A helical minibinder on the strands of a DUF1573 protein

The surface covered by the binder was a patch of β-strands and adjoining loops on a DUF1573 domain-containing protein from Bacteroidota. Positively charged and polar side chains lay there beside a short run of nonpolar ones. The binder was a minibinder of 73 residues in three helices. Every structure and outcome described here was computed, and no binding was measured.

Target sequence: MKRVVYAVFAAFLISCSPSENSGVDTDLINNPNSADDSGEQIGMPTIVFDEESYDFGEISQGEKVEHRFSFTNTGDADLIISSATGSCGCTVPSYPKEPVKPGGKSEITVVFASNGKKGAQHKRITIVANTNPNKTVIAIMGNVLVPEEES

Starting binder sequence: SNEFKIYTGEAESLFNQLMDIKKKGGDIKDFEKLYKELQTVFKDMYAYFKDPEYVRKIEAMYTKYMYELFFNQ

Modelled complex:
Amino acid sequence: MKRVVYAVFAAFLISCSPSENSGVDTDLINNPNSADDSGEQIGMPTIVFDEESYDFGEISQGEKVEHRFSFTNTGDADLIISSATGSCGCTVPSYPKEPVKPGGKSEITVVFASNGKKGAQHKRITIVANTNPNKTVIAIMGNVLVPEEES
Amino acid sequence: SNEFKIYTGEAESLFNQLMDIKKKGGDIKDFEKLYKELQTVFKDMYAYFKDPEYVRKIEAMYTKYMYELFFNQ
């Protein structure tokens, strides 16, 4: 199983040497178009979080943690978030569905449910948006105590 | 980078939870679920980090975790 991960990764690296030199980004689709596309070069959105990780400290198993990750679109185009996904079902993010205008602020709300969890927790949230790169990660972390397990 | 710390923090958290089950016992289904999550994190790290220095660190971490989980008694 571990070798399968390595083989896939290695094969990807090797195959990208020869075929990719075809230079496909310039000649494919938008050859000859109209005037320069300066109208389309209106910049990019940029998502910048006030904090990229949150430590909820210690909680008792069974409790939920809710945290809001505040962010700003510091770019000069509308920011559109297409998804926010936790690394496990115990971590449920929500995100604004409407575009966030340049300079605008909003939040990703993350709920962590500690049922069935114990000990140190570190959960990644992956946000996909029309940014470059298009994936941004944030994290929630902390320690889940089991009542009968305390010393 | 912050991204690397976030990914490696997640991996370490999963590793510590797996080691805890190994030492103290626990539900085998919980171990399998956490192990699959750990494999997914490493797969994601290999996909995200291309710099050879990061790749080398990820490989060292993976090797150490697999040894501790399955070979070190």

In the starting model, the binder's first helix lay along the strands. Its I6 rested on target R124, V137, I138 and A139, and its Y7 on target R124 and V137, while binder N2, E10, S13 and Q17 made hydrogen bonds across the interface. Salt bridges joined binder E10 and D44 to target R124, and binder E37 to target K123. This design was the first lead, and each variant was made from the current lead and compared with it.

The first variant, E3→K + Y62→R, was predicted to be very harmful. Binder E3 had leaned on target V137, whereas Y62, in the third helix, had no consistent partner. The variant could not be placed on the target with confidence. Both mutations made the binder more positive, which may have suited a basic surface poorly, but their effects could not be separated.

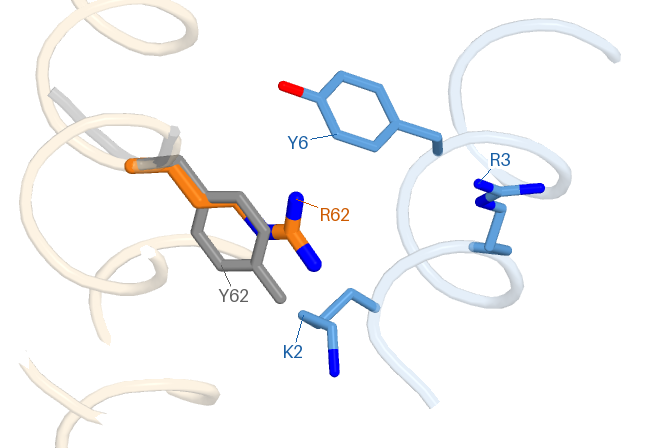
Binder Y62→R near target K2, R3 and Y6, with the old side chain in gray, the new one in orange and target residues in blue. Throughout, dashed lines are the polar contacts of just the one model drawn; the text counts only contacts that most of the models share.

D44→N, on its own, was also predicted to do great harm. From the second helix, the aspartate had formed a salt bridge with target R124, and with asparagine no reliable binding arrangement emerged. Asparagine has nearly the shape of aspartate but is neutral, so the lost charge was the likely cause.

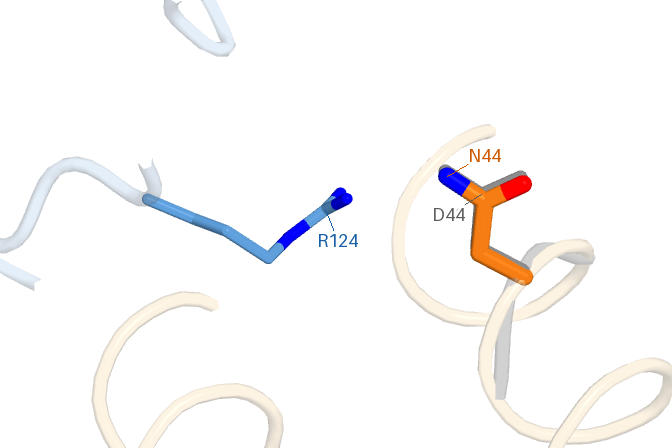
Binder D44→N beside target R124.

The pair E10→Q + Q39→F was predicted to be harmful. Binder E10 had lain against target H122 and R124, paired with the arginine's charge and made hydrogen bonds to target S87 and H122. Binder Q39, in the second helix, had no lasting contact. The variant's position was uncertain. Neutralizing the glutamate was the more obvious explanation, although the phenylalanine could have contributed.

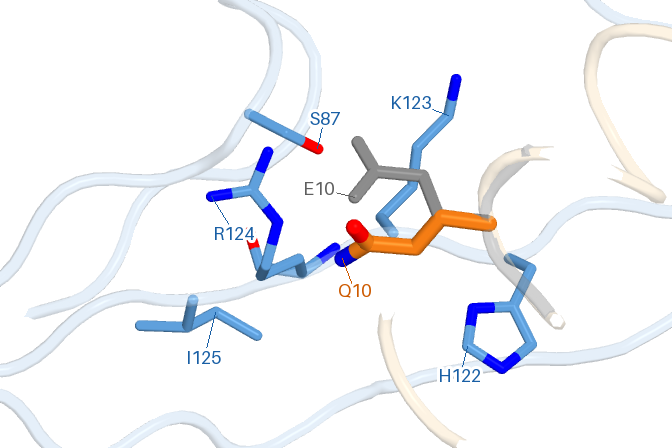
Binder E10→Q among target S87, H122, K123, R124 and I125.

For I6→Q + S13→Q, the prediction was severe harm. In the first helix, I6 had covered the nonpolar stretch from target V137 to A139, and S13 had hydrogen-bonded to the backbone of target A120. No dependable complex was modelled afterward. A polar amide is a poor substitute for isoleucine on such a patch, and glutamine may also be too long for a bond made by serine. Either could account for the result.

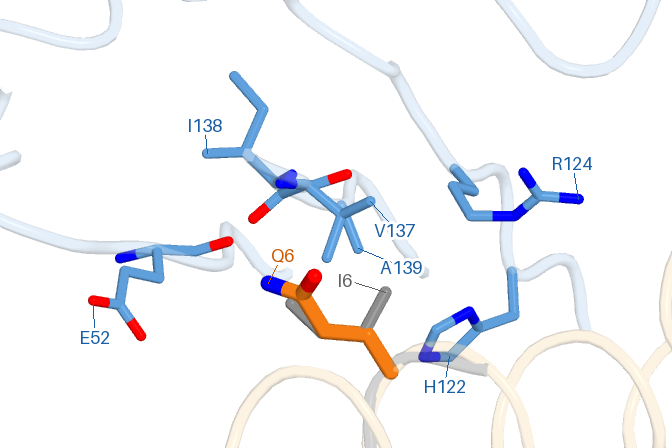
Binder I6→Q with target E52, H122, R124, V137, I138 and A139.

Y46→L was predicted to be harmless, leaving the design about level with the current lead. Neither tyrosine nor leucine at this second-helix position held a steady contact with the target, which fitted the neutral result, although the binder shifted in the model. The mutation was not carried forward.

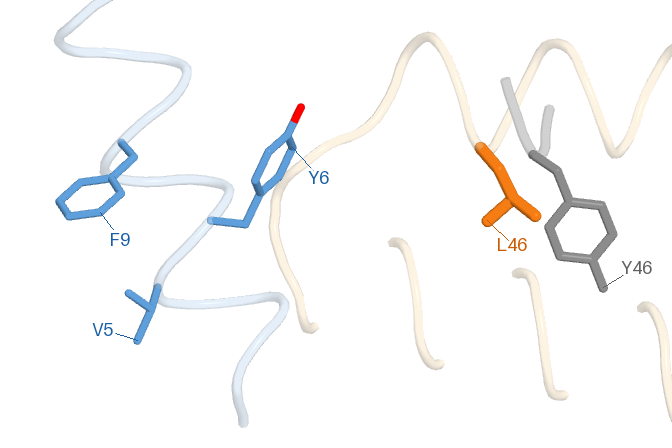
Binder Y46→L near target V5, Y6 and F9.

L14→Y + E59→D came out as harmful in the prediction. Neither L14 in the binder's first helix nor E59 in its third had consistently touched the target, yet the variant had no well-defined placement. The contacts did not explain this result.

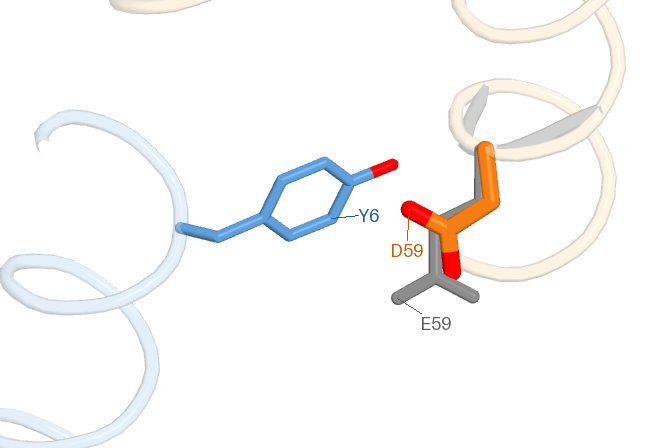
Binder E59→D near target Y6.

The mutation D44→E was predicted to be harmful. It retained the charge that had paired with target R124 and lengthened the side chain by a methylene group, but the binder was no longer confidently positioned. Taken with the asparagine variant, this suggested that the salt bridge depended on reach as well as charge.

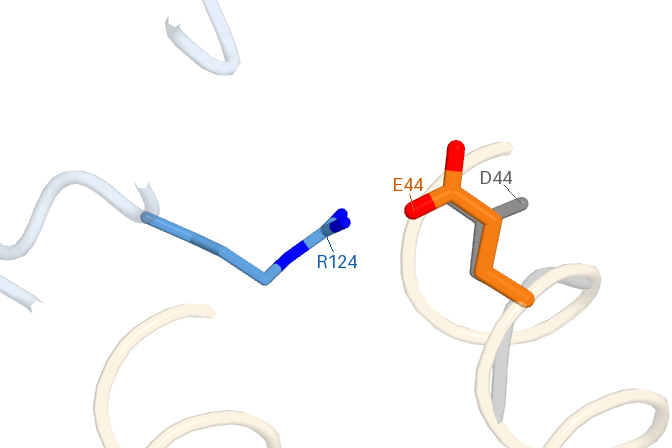
Binder D44→E beside target R124.

G9→L was predicted to be helpful, and the variant became the current lead. Glycine in the first helix had only grazed target H122, whereas leucine packed against it. The binder shifted, giving up the packing of its N2 on target E52 and of its I6 on target R124, along with a backbone hydrogen bond from its E10 to target H122. The new nonpolar contact plausibly outweighed these losses, and leucine's greater preference for a helix may also have helped.

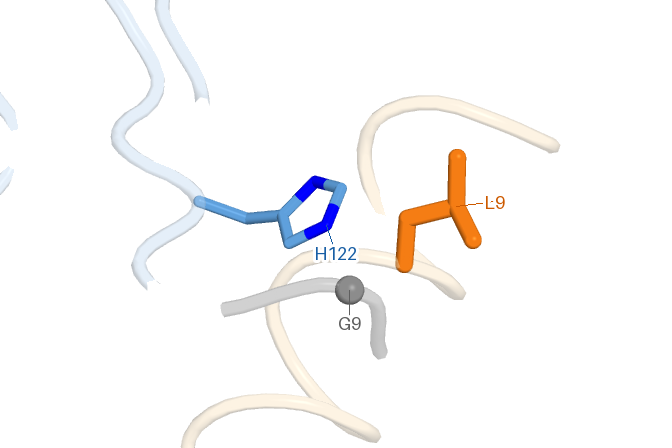
Binder G9→L beside target H122.

With L9 in place, K33→P + D44→N was predicted to be highly harmful. Binder K33 had sat near the like charge of target K117, and binder D44 had paired with target R124. The model gave no trustworthy placement for the variant. Any relief from repulsion was apparently overwhelmed: D44→N had already been damaging alone, and proline could have distorted the second helix as well.

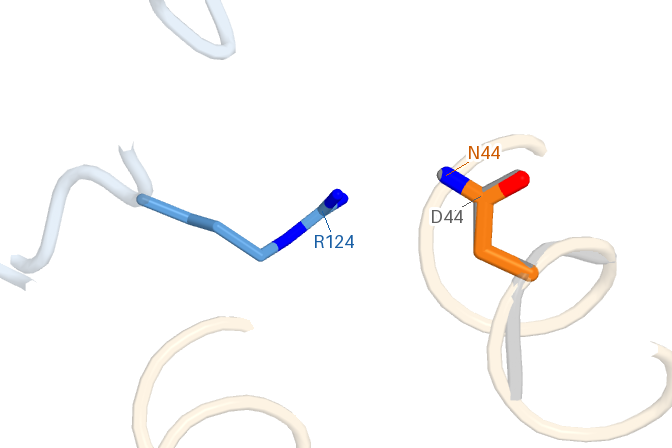
Binder D44→N shown with target R124.

Large harm was likewise predicted for K50→Y + E59→I. Binder K50, in a loop, and E59, in the third helix, had no regular target partners, and the variant's binding mode was unresolved. Exchanging charged side chains for more hydrophobic ones might have disturbed the binder itself, but the contacts offered no explanation.

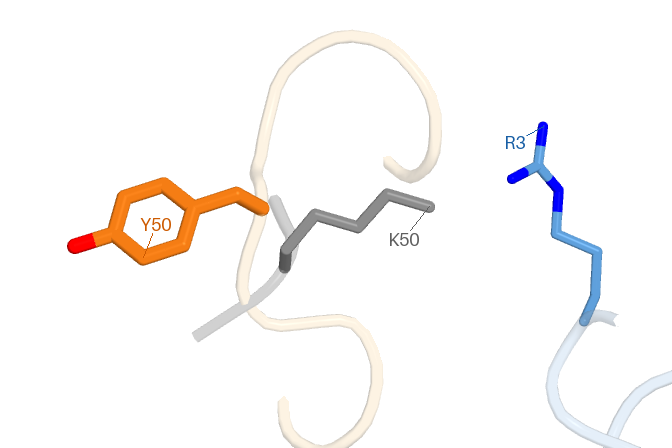
Binder K50→Y near target R3.

E10→D was predicted to be very harmful. In the current lead, the glutamate hydrogen-bonded to target S87 and lay along target R124, forming a salt bridge with it. With aspartate, the binder found no secure position. Since the charge was unchanged, the shorter side chain probably could not deliver its carboxylate to the same partners.

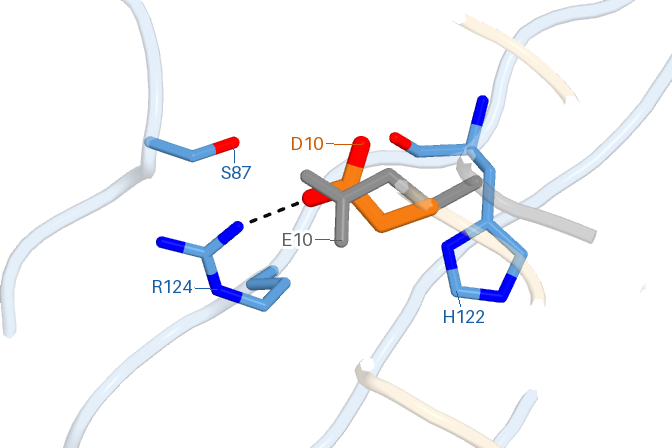
Binder E10→D with target S87, H122 and R124.

The prediction for D20→N + D44→F was strongly harmful. Binder D20, in the first helix, had only brushed target K118, while binder D44 had been paired with target R124. The variant lost both negative charges and could not be located reliably on the target. The result agreed with the other replacements of D44, though a contribution from D20→N could not be excluded.

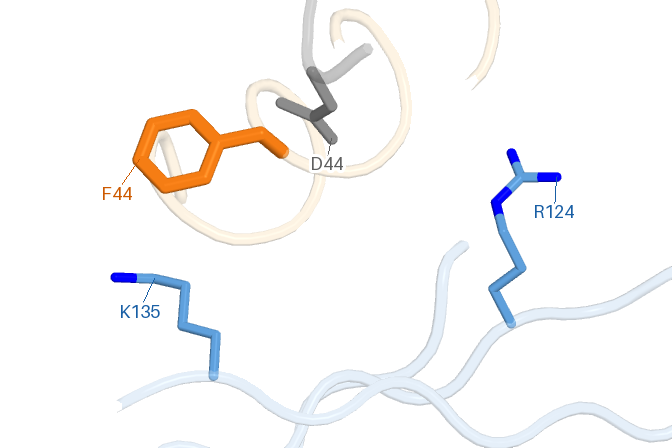
Binder D44→F near target R124 and K135.

Together, V41→T + Y46→F were predicted to help, and both second-helix mutations entered the current lead. Threonine, like the valine before it, made only glancing contact with target R124. Phenylalanine settled against target P18, outside the main site, whereas tyrosine had had no steady partner. The binder moved, and its E3 ceased to pack against target V137. The new aromatic contact may have contributed, but neither mutation was tested alone.

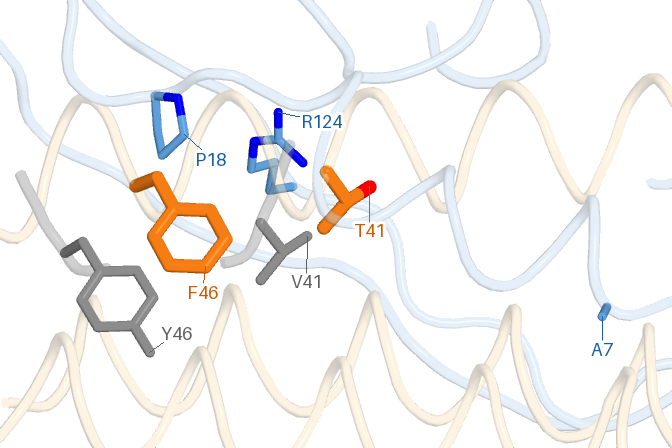
Binder V41→T + Y46→F with target A7, P18 and R124.

Y7→T + Q39→F was predicted to do substantial harm. The binder's tyrosine had lain against target R124 and V137, but threonine scarcely reached the arginine and lost the valine. Binder position 39 gave up a faint contact with target C16. The binder shifted and its E3 regained packing on target V137, without making up the deficit. Loss of the aromatic ring seemed the likeliest cause, although Q39→F had now appeared in two unfavorable pairs.

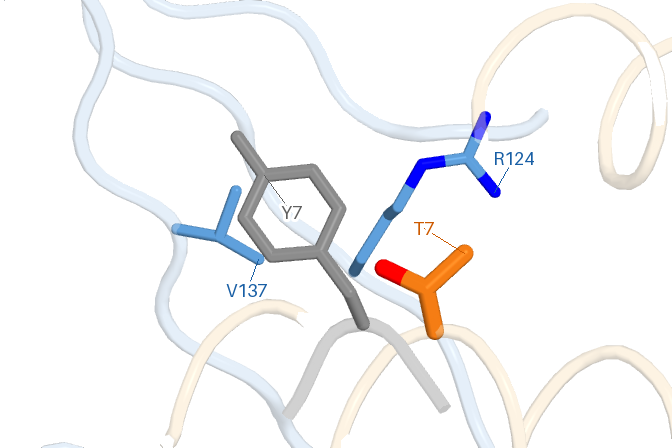
Binder Y7→T beside target R124 and V137.

The combination L18→M + Y48→M was predicted to be helpful and was carried forward. Binder position 18, in the first helix, had no steady contact before or after. In the second helix, Y48 had skimmed target K135, and methionine lightly touched both that lysine and target V137. Elsewhere, binder E3 gained a hydrogen bond to the backbone of target V137, and binder E10 to the backbone of target R124. The benefit may therefore have been indirect, through a subtle adjustment of helix packing, and could not be assigned to either methionine.

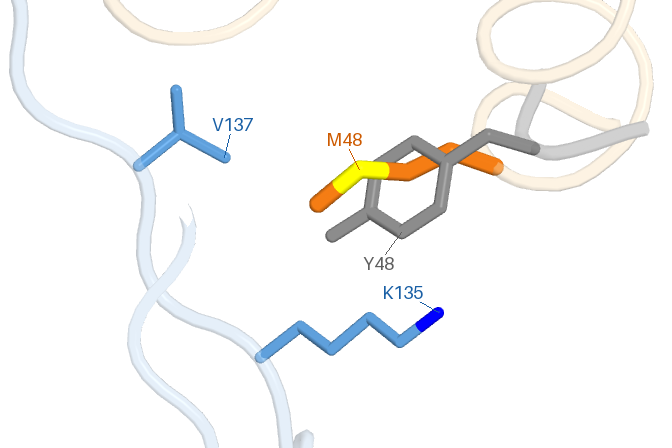
Binder Y48→M near target K135 and V137.

For Y7→H, the predicted effect was very harmful. The tyrosine had rested on target R124 and V137, and with histidine the complex became uncertain. Histidine is aromatic but smaller and more polar, and probably could not cover the valine and the arginine's long side chain as well. This single mutation supported the idea that losing Y7 had also mattered in the threonine variant.

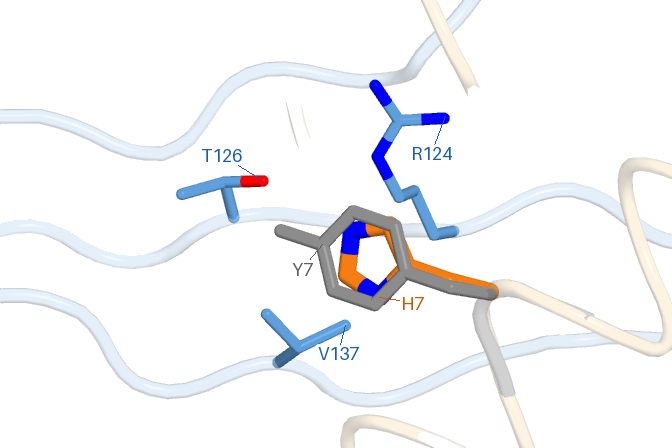
Binder Y7→H with target R124, T126 and V137.

E10→V was predicted to be severely harmful. In the current lead, the glutamate packed against target H122 and R124, hydrogen-bonded to target S87 and the arginine's backbone, and kept its salt bridge. No convincing placement remained with valine, whose short, branched side chain offers neither charge nor hydrogen bonding. The loss of those polar interactions was the probable reason.

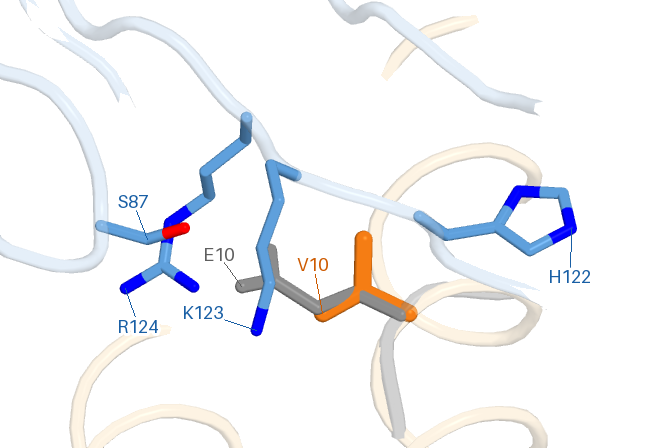
Binder E10→V among target S87, H122, K123 and R124.

The best design overall carried G9→L + L18→M + V41→T + Y46→F + Y48→M. It was predicted to be far better than the starting binder, and its interface was modelled with confidence.

Final binder sequence: SNEFKIYTLEAESLFNQMMDIKKKGGDIKDFEKLYKELQTTFKDMFAMFKDPEYVRKIEAMYTKYMYELFFNQ

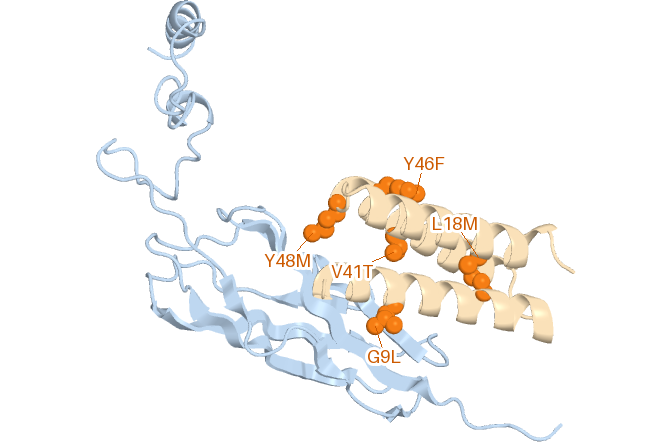
The whole final complex, with the target in pale blue, the binder in pale orange and the side chains that differ from the start as orange spheres.

The predictions favored a binder that surrounded target R124 with acids of particular lengths and a broad aromatic ring: glutamate at binder position 10, aspartate at 44 and tyrosine at 7. Beside these, they favored nonpolar cover, with binder I6 on target V137, I138 and A139 and binder L9 on target H122. The support for leucine came from a single mutation, whereas isoleucine was replaced only as part of a pair.

Polar contacts completed the modelled interface. Binder N2 hydrogen-bonded to target E52, binder E3 to the backbone of target V137, and binder S13 and Q17 to the backbone of target A120. The glutamine also reached target Q121, and binder E37 paired with target K123. None of these was tested individually. Binder M18, T41, F46 and M48 arrived in helpful pairs but were not among the main contacts of the final complex, so their roles were less certain.

The predictions disfavored neutralizing or resizing the acids at binder positions 10 and 44 and shrinking the side chain at 7. On the weaker evidence of paired mutations, they also argued against a polar residue at 6, added positive charge and proline within a helix. Even similar-looking substitutions fared poorly around target R124, where the preferred side chains appeared to match the surface in both chemistry and reach.